Engineer: The target is a PqqD family protein from Parasphingorhabdus sp.: MQLSGSSKLMHSEDVIFSEIDGETILMDGDLEHYYGMEPVSTEIWKLMNAEISFDGLISQLVKIYEISAEQCKEDITPFLQKLYDRKMIVVAE

The starting binder is a nanobody, numbered sequentially along its chain: QVQLVESGGGLVQAGASLRLSCAASGSIFSLGYSVRGWYRQAPGKQRELVAAIDNLFGEINYADSVKGRFTISRDRAKNMVYLQMNSLKPEDTAVYYCNFRYETYSGTTDSWGQGTQVTVSS

Predicted starting complex, target first:
């Protein structure tokens, strides 16, 4: 996956999810696997409830957490890559 | 910076159980991808993975030699990771280390505890 600041991120239409007590439970489009998402990961997931740019996501996260934009980018890129590889999110230019 | 402290090791007879605990303190917070786990190192051998659990989906990996006998678990509220070791064998004798692995775009870093000795007598 290649990301630029203007890349658009959103949930895949094939993913079914629900939030219970601050945790996200996901089921893939094949309905074969359930996934439980960690609380911090759930926060990032929720910021993609509507389409958001990569720069926009970073901007929201730095408002919530005490980190620099550079550190945020370093931290979330492997996280987003794993969601993309699992087809949980889609990326558009 | 993450600091890790293991406890619960000791000397036991074959077939016994032990529960290892790993307390994490310091800057454990991460927006990124991380894995917490247990490794072990027996005399004359390289350090090997025993069990690991990730922060994205809670996915668990076990070494083949411990599957069905060892269980990794965690308490997120207390920043604790546990290793329940059942049906212990002399081959499980090792220093057990807890690990926090953190992935960033630039690379991967590991934090290690000091280790706790587990000795299983026949």
């Amino acid at each position: 996956m290649q990301l630029s600041g203007s890349s658009k991120l959103m949930h895949s239409e094939d993913v079914i999810f629900s939030e219970i007590d601050g945790e996200t439970i996901l089921m893939d489009g094949d309905l074969e696997h359930y996934y439980g998402m960690e609380p911090v990961s759930t926060e990032i997931w929720k910021l993609m409830n509507a389409e958001i740019s990569f720069d926009g996501l970073i901007s929201q996260l730095v408002k919530i957490y005490e980190i620099s934009a550079e550190q945020c980018k370093e931290d979330i890129t492997p996280f987003l890559q794993k969601l993309y590889d699992r087809k949980m999110i889609v990326v558009a230019e | 910076q993450v600091q890790l402290v293991e406890s619960g090791g000791g000397l036991v007879q074959a077939g016994a159980s032990l529960r290892l605990s790993c307390a994490a303190s310091g800057s454990i917070f991460s927006l990124g991808y991380s894995v917490r786990g247990w490794y072990r190192q027996a005399p004359g051998k390289q350090r090997e993975l025993v069990a690991a659990i990730d922060n994205l989906f809670g996915e668990i990996n076990y070494a083949d030699s411990v599957k069905g006998r060892f269980t990794i678990s965690r308490d997120r509220a207390k920043n604790m990771v546990y290793l329940q070791m059942n049906s212990l064998k002399p081959e499980d004798t090792a220093v057990y280390y807890c690990n926090f692995r953190y992935e960033t775009y630039s690379g991967t870093t590991d934090s290690w505890g000091q280790g706790t000795q587990v000795t299983v007598s026949s």

What is the site like?

Analyst: It is mostly helical. Hydrophobic target residues, including Y65, I67, I76 and F79, lie near acidic E38, E74 and D75 and basic K82 and R86. All structures and binding outcomes here are computed, not measured. Each variant is compared with the reference, the best design so far.

Engineer: Take Y to D at position 33, L to V at position 56 and F to L at position 57. The originals touch target K82, F79/L83 and Y35/R86/M88, respectively. Is predicted binding enhanced?

Analyst: No, greatly diminished. No reliable pose emerges. Shrinking three side chains together probably removes too much packing.

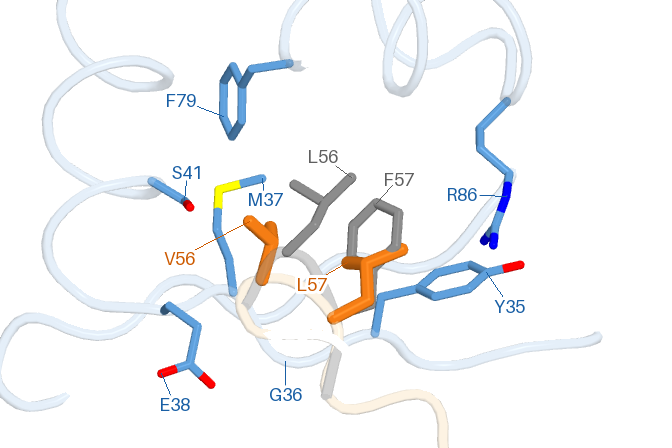
L to V at position 56 and F to L at position 57, overlaid on the reference pose near target Y35, F79 and R86, with old side chains gray, new ones orange and target residues blue. In every panel, a dashed line is a polar contact in that particular model; the text follows the consensus of the predictions, so the two can differ.

Engineer: Categorise S to P at position 30 with Y to S at position 105. The serine grazes target V40; the tyrosine contacts E74 and T77.

Analyst: Affinity-enhancing, by prediction, so this becomes the reference. Binder P30 rests against target V40 and Y65, while S105 keeps the backbone-to-backbone hydrogen bond with target E74. Proline may add packing and stiffen CDR1, though neither mutation is isolated.

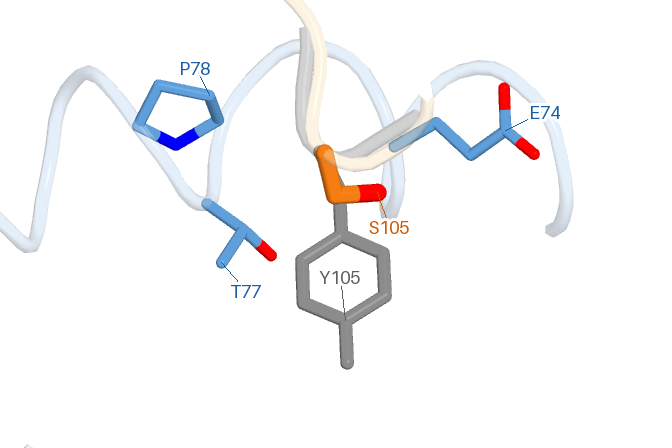
Y to S at position 105, beside target E74, T77 and P78.

Engineer: After F to S at position 29, L to R at position 56 and S to A at position 105, how well does it bind? The originals touch target Y65/I67/D75/I76, E38/F79/L83 and E74/T77, respectively.

Analyst: Probably far better, and all three carry into the new reference. Binder S29 hydrogen-bonds to target D75. R56 forms a salt bridge with target E38 and lies along V40, S41 and F79, while A105 adds packing against target E74. Polar partners for the acidic residues plausibly help, but the credit is shared.

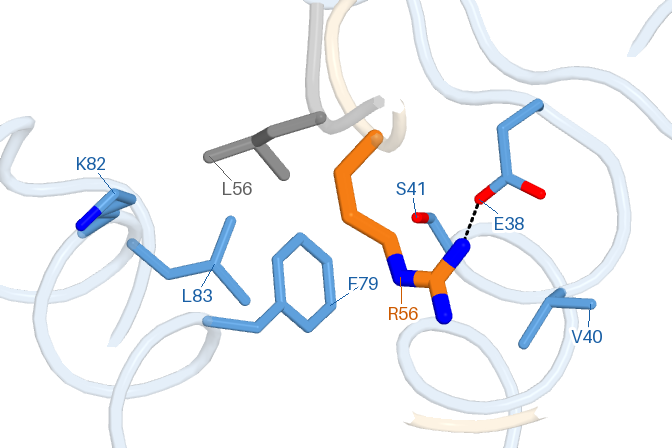
L to R at position 56, among target E38, V40, S41 and F79.

Engineer: Consider R to E at position 56, which bridges to target E38, and F to L at position 57, which now touches target M37, F79, K82, L83 and R86. Does the predicted grip weaken or strengthen?

Analyst: It weakens greatly. Binder E56 hydrogen-bonds to target S41 but loses E38, and L57 misses target L83 and R86. Charge repulsion and reduced packing are likely causes.

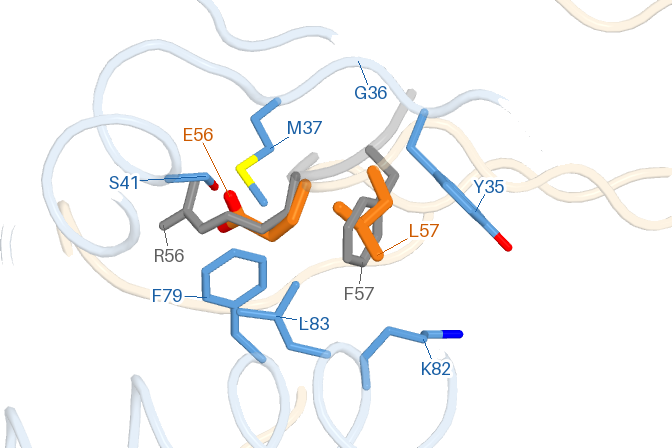
R to E at position 56 and F to L at position 57, near target M37, S41 and F79.

Engineer: Do R to M at position 36, Y to R at position 102 and T to G at position 104 make a better binder? The first has no stable contact; the others hydrogen-bond to target Q71/D75 and E74.

Analyst: No, a worse one is predicted. Binder M36 remains unengaged. R102 bridges to target D75 but loses Q71, and G104 only brushes target E74 and P78. The salt bridge may not repay the lost hydrogen bonds.

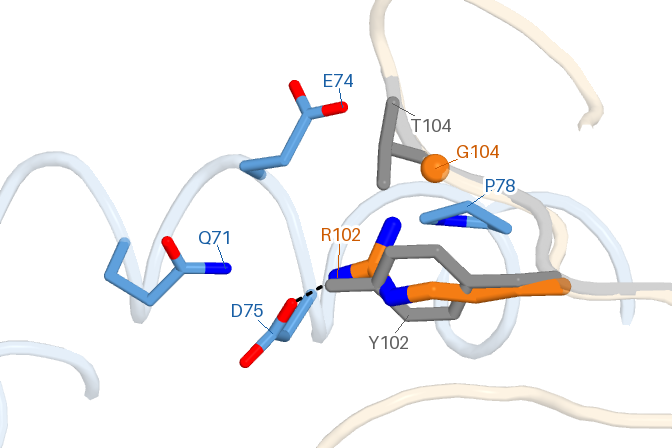
Y to R at position 102 and T to G at position 104, near target Q71, E74 and D75.

Engineer: Where does L to A at position 31 with G to T at position 32 land? The leucine nestles among target L61, Y65, I67, C72 and I76; the glycine skims D75.

Analyst: Far below the reference in prediction, without a dependable pose. Alanine probably underfills that hydrophobic pocket, and threonine may strain the loop.

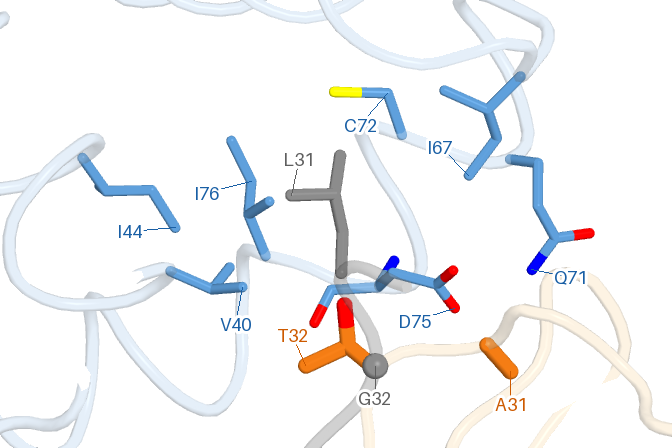
L to A at position 31 and G to T at position 32, overlaid on the reference pose near target I67, D75 and I76.

Engineer: Is predicted binding enhanced by G to K at position 32, beside target D75, with S to V at position 106, which hydrogen-bonds to target E74?

Analyst: No, sharply diminished. Binder K32 touches target D75 without a salt bridge, and V106 touches target E74 without hydrogen bonds. The pose shifts and binder S29 loses its bond to target D75, suggesting that position 32 has little spare room.

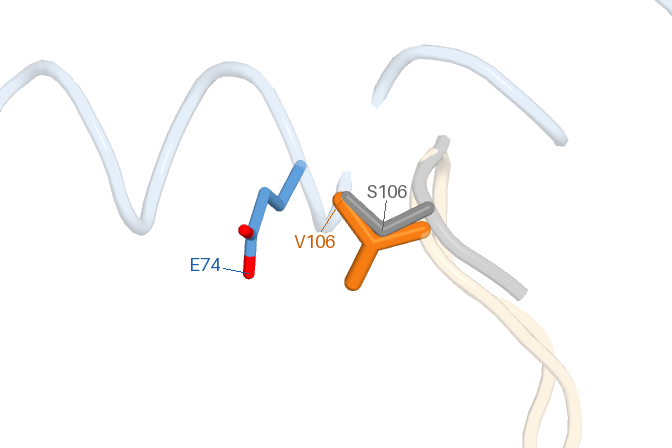
S to V at position 106, beside target E74.

Engineer: Categorise L to Y at position 31, Y to T at position 33 and E to G at position 59. The originals fill the pocket, lean on target K82 and bridge to target R86.

Analyst: Strongly affinity-reducing, as modelled. No trustworthy pose remains to separate their effects, though glycine cannot keep the salt bridge.

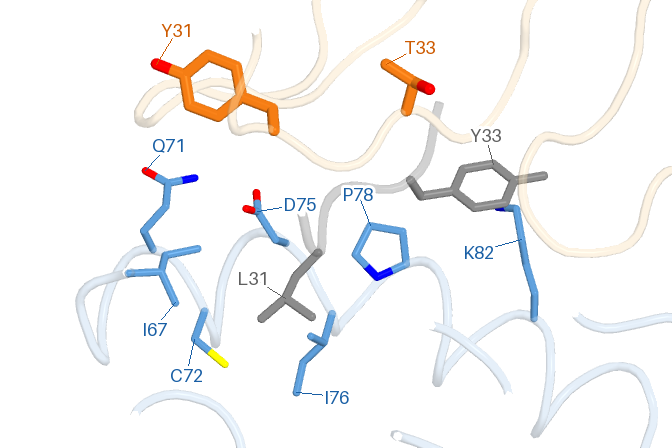
L to Y at position 31 and Y to T at position 33, overlaid on the reference pose near target I67, I76 and K82.

Engineer: After R to D at position 56 and S to P at position 106, how well does it bind? The originals engage target E38 and E74.

Analyst: Probably much less well. Binder D56 hydrogen-bonds to target S41 but loses E38, echoing the glutamate. P106 merely touches target E74, presumably because proline has neither a hydroxyl nor a backbone NH.

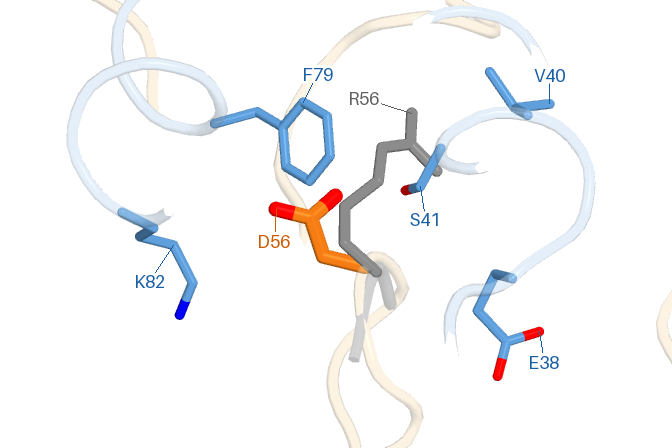
R to D at position 56, near target E38, S41 and F79.

Engineer: Does Y to H at position 33 with A to P at position 105 weaken or strengthen the predicted grip? The tyrosine rests on target K82; the alanine bonds to the backbone of E74.

Analyst: It weakens it greatly. Binder H33 leaves target K82 and grazes D75. P105 touches target E74 and P78 but loses the backbone bond, likely for want of an NH. Binder R56 also loses its salt bridge.

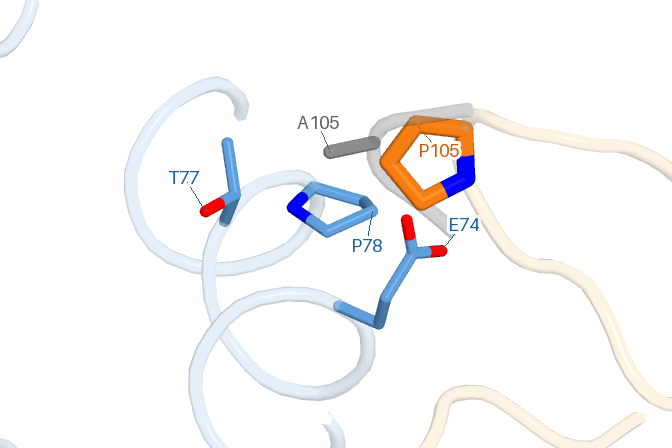
A to P at position 105, beside target E74, T77 and P78.

Engineer: Do S to M at position 29, F to H at position 57 and T to R at position 104 make a better binder? The serine and threonine hydrogen-bond to target D75 and E74; the ring covers the patch around F79.

Analyst: No, a far worse one is predicted, with no reliable pose. Losing two hydroxyls and putting a polar ring on a largely hydrophobic patch could all contribute.

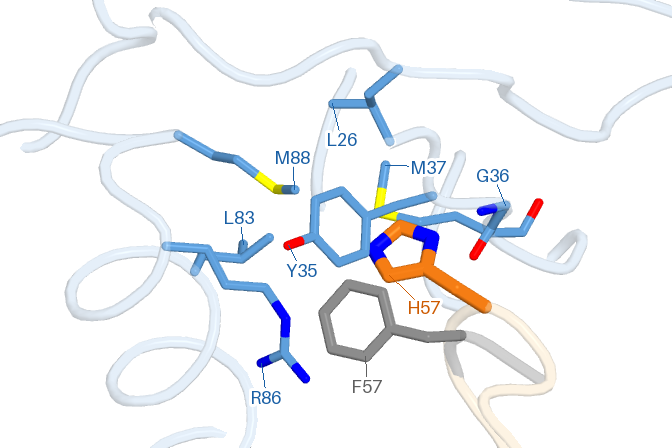
F to H at position 57, overlaid on the reference pose near target M37, L83 and R86.

Engineer: Where does R to L at position 56 with T to G at position 104 land? The originals bond to target E38 and E74.

Analyst: Below the reference in prediction. Binder L56 keeps the backbone bond to target E38 and packing against V40 and F79, but has no salt bridge. G104 again loses its hydrogen bond. Either loss may matter.

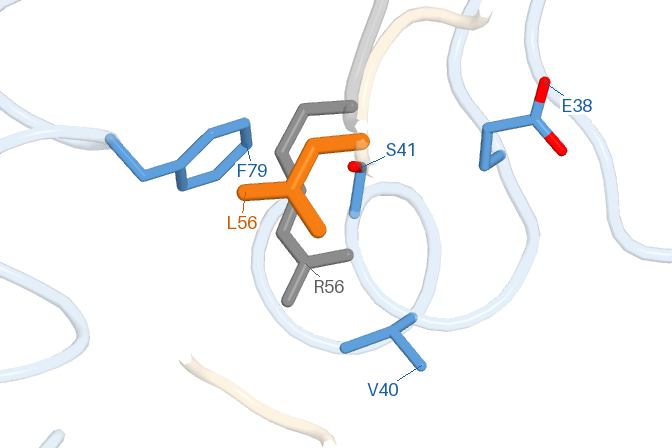
R to L at position 56, among target E38, V40, S41 and F79.

Engineer: Is predicted binding enhanced by L to Y at position 31, F to Y at position 57 and T to S at position 104? The originals contact the pocket, the target's F79 patch and its E74.

Analyst: No, greatly diminished. Binder Y31 fits the pocket and even hydrogen-bonds to the backbone of target L61, so its contacts don't explain the drop. Likelier causes are binder Y57 retaining only target F79 and S104 losing the hydrogen bond to target E74.

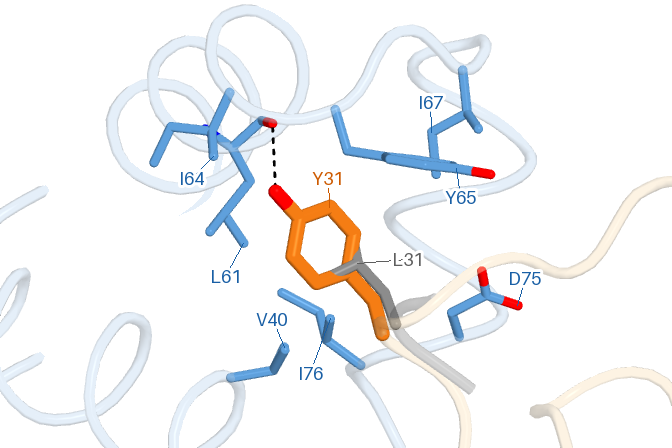
L to Y at position 31, among target L61, Y65, I67 and I76.

Engineer: Categorise P to Y at position 30 with R to W at position 56. The proline touches target Y65; the arginine bridges to E38.

Analyst: Predicted to be strongly affinity-reducing. Binder Y30 trades target Y65 for V40. W56 reaches target P78 and F79 but forms no salt bridge. Bulk seems a poor substitute for charge here, and the loop may miss proline's rigidity.

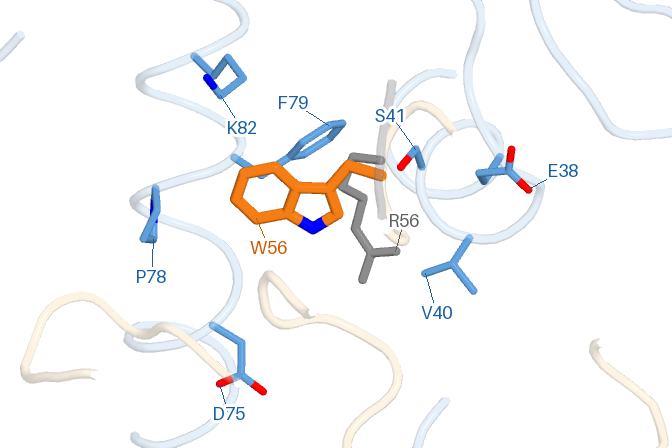
R to W at position 56, near target E38, P78 and F79.

Engineer: After S to V at position 29, L to E at position 31 and E to N at position 103, how well does it bind? The originals engage target D75, the pocket and target P78/K82.

Analyst: Probably far less well, and no convincing pose appears. Burying a charge in the pocket is likely costly, as is giving up a hydrogen bond and a salt bridge.

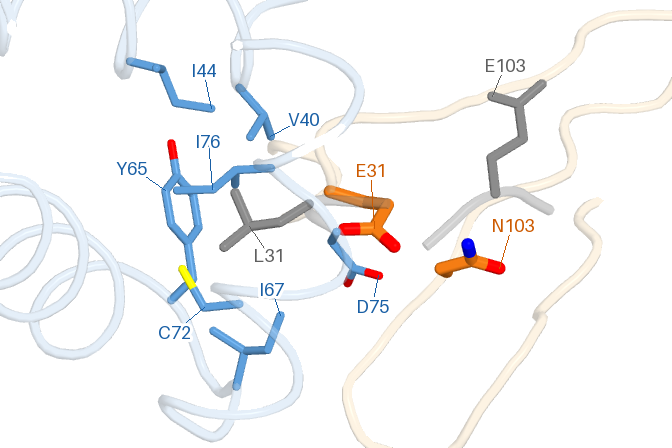
L to E at position 31 and E to N at position 103, overlaid on the reference pose near target Y65, I67 and I76.

Engineer: Do L to H at position 31, E to D at position 103 and S to L at position 106 weaken or strengthen the predicted grip? The originals contact the pocket, target K82 and target E74.

Analyst: They weaken it greatly, leaving the pose uncertain. Histidine may be too polar for the pocket and aspartate too short for target K82, while leucine lacks serine's hydroxyl.

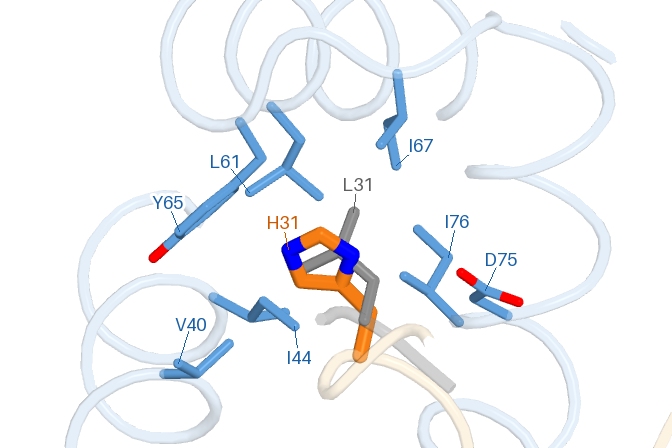
L to H at position 31, overlaid on the reference pose near target L61, Y65 and I76.

Engineer: Which design is best overall?

Analyst: The third variant, with binder S29, P30, R56 and A105, has a confident modelled interface and is predicted to bind far better than the start: QVQLVESGGGLVQAGASLRLSCAASGSISPLGYSVRGWYRQAPGKQRELVAAIDNRFGEINYADSVKGRFTISRDRAKNMVYLQMNSLKPEDTAVYYCNFRYETASGTTDSWGQGTQVTVSS

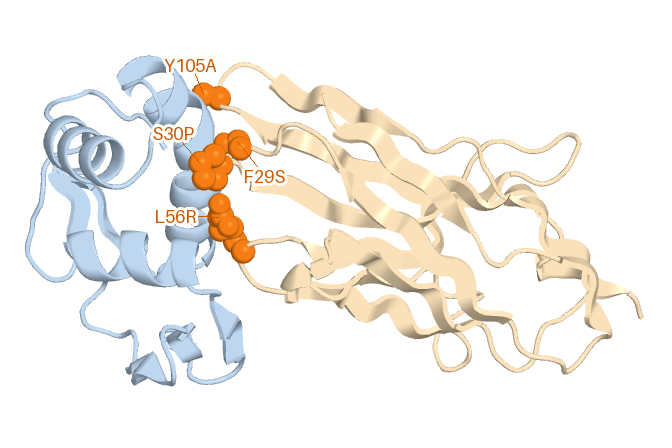
The final complex, with the target pale blue, the binder pale orange and side chains that differ from the start as orange spheres.

Engineer: What does this target want from a binder?

Analyst: The predictions favor two hydrophobic anchors: binder L31 in the target's L61/Y65/I67/C72/I76 pocket, and binder F57 against target M37, F79 and L83. Binder P30 and Y33 add packing against target Y65 and K82.

Around these, they favor complementary charges, with binder R56, E59 and E103 facing target E38, R86 and K82. Target D75 suits hydroxyls at binder positions 29 and 102. Target E74 suits threonine at position 104, serine at position 106 and a small residue with a free backbone NH at position 105.

They disfavor small or charged residues at position 31, bulk at position 32, acids at position 56, replacing the phenylalanine at position 57, and proline at positions 105 or 106. Because the mutations come in groups, each single-position preference remains an inference.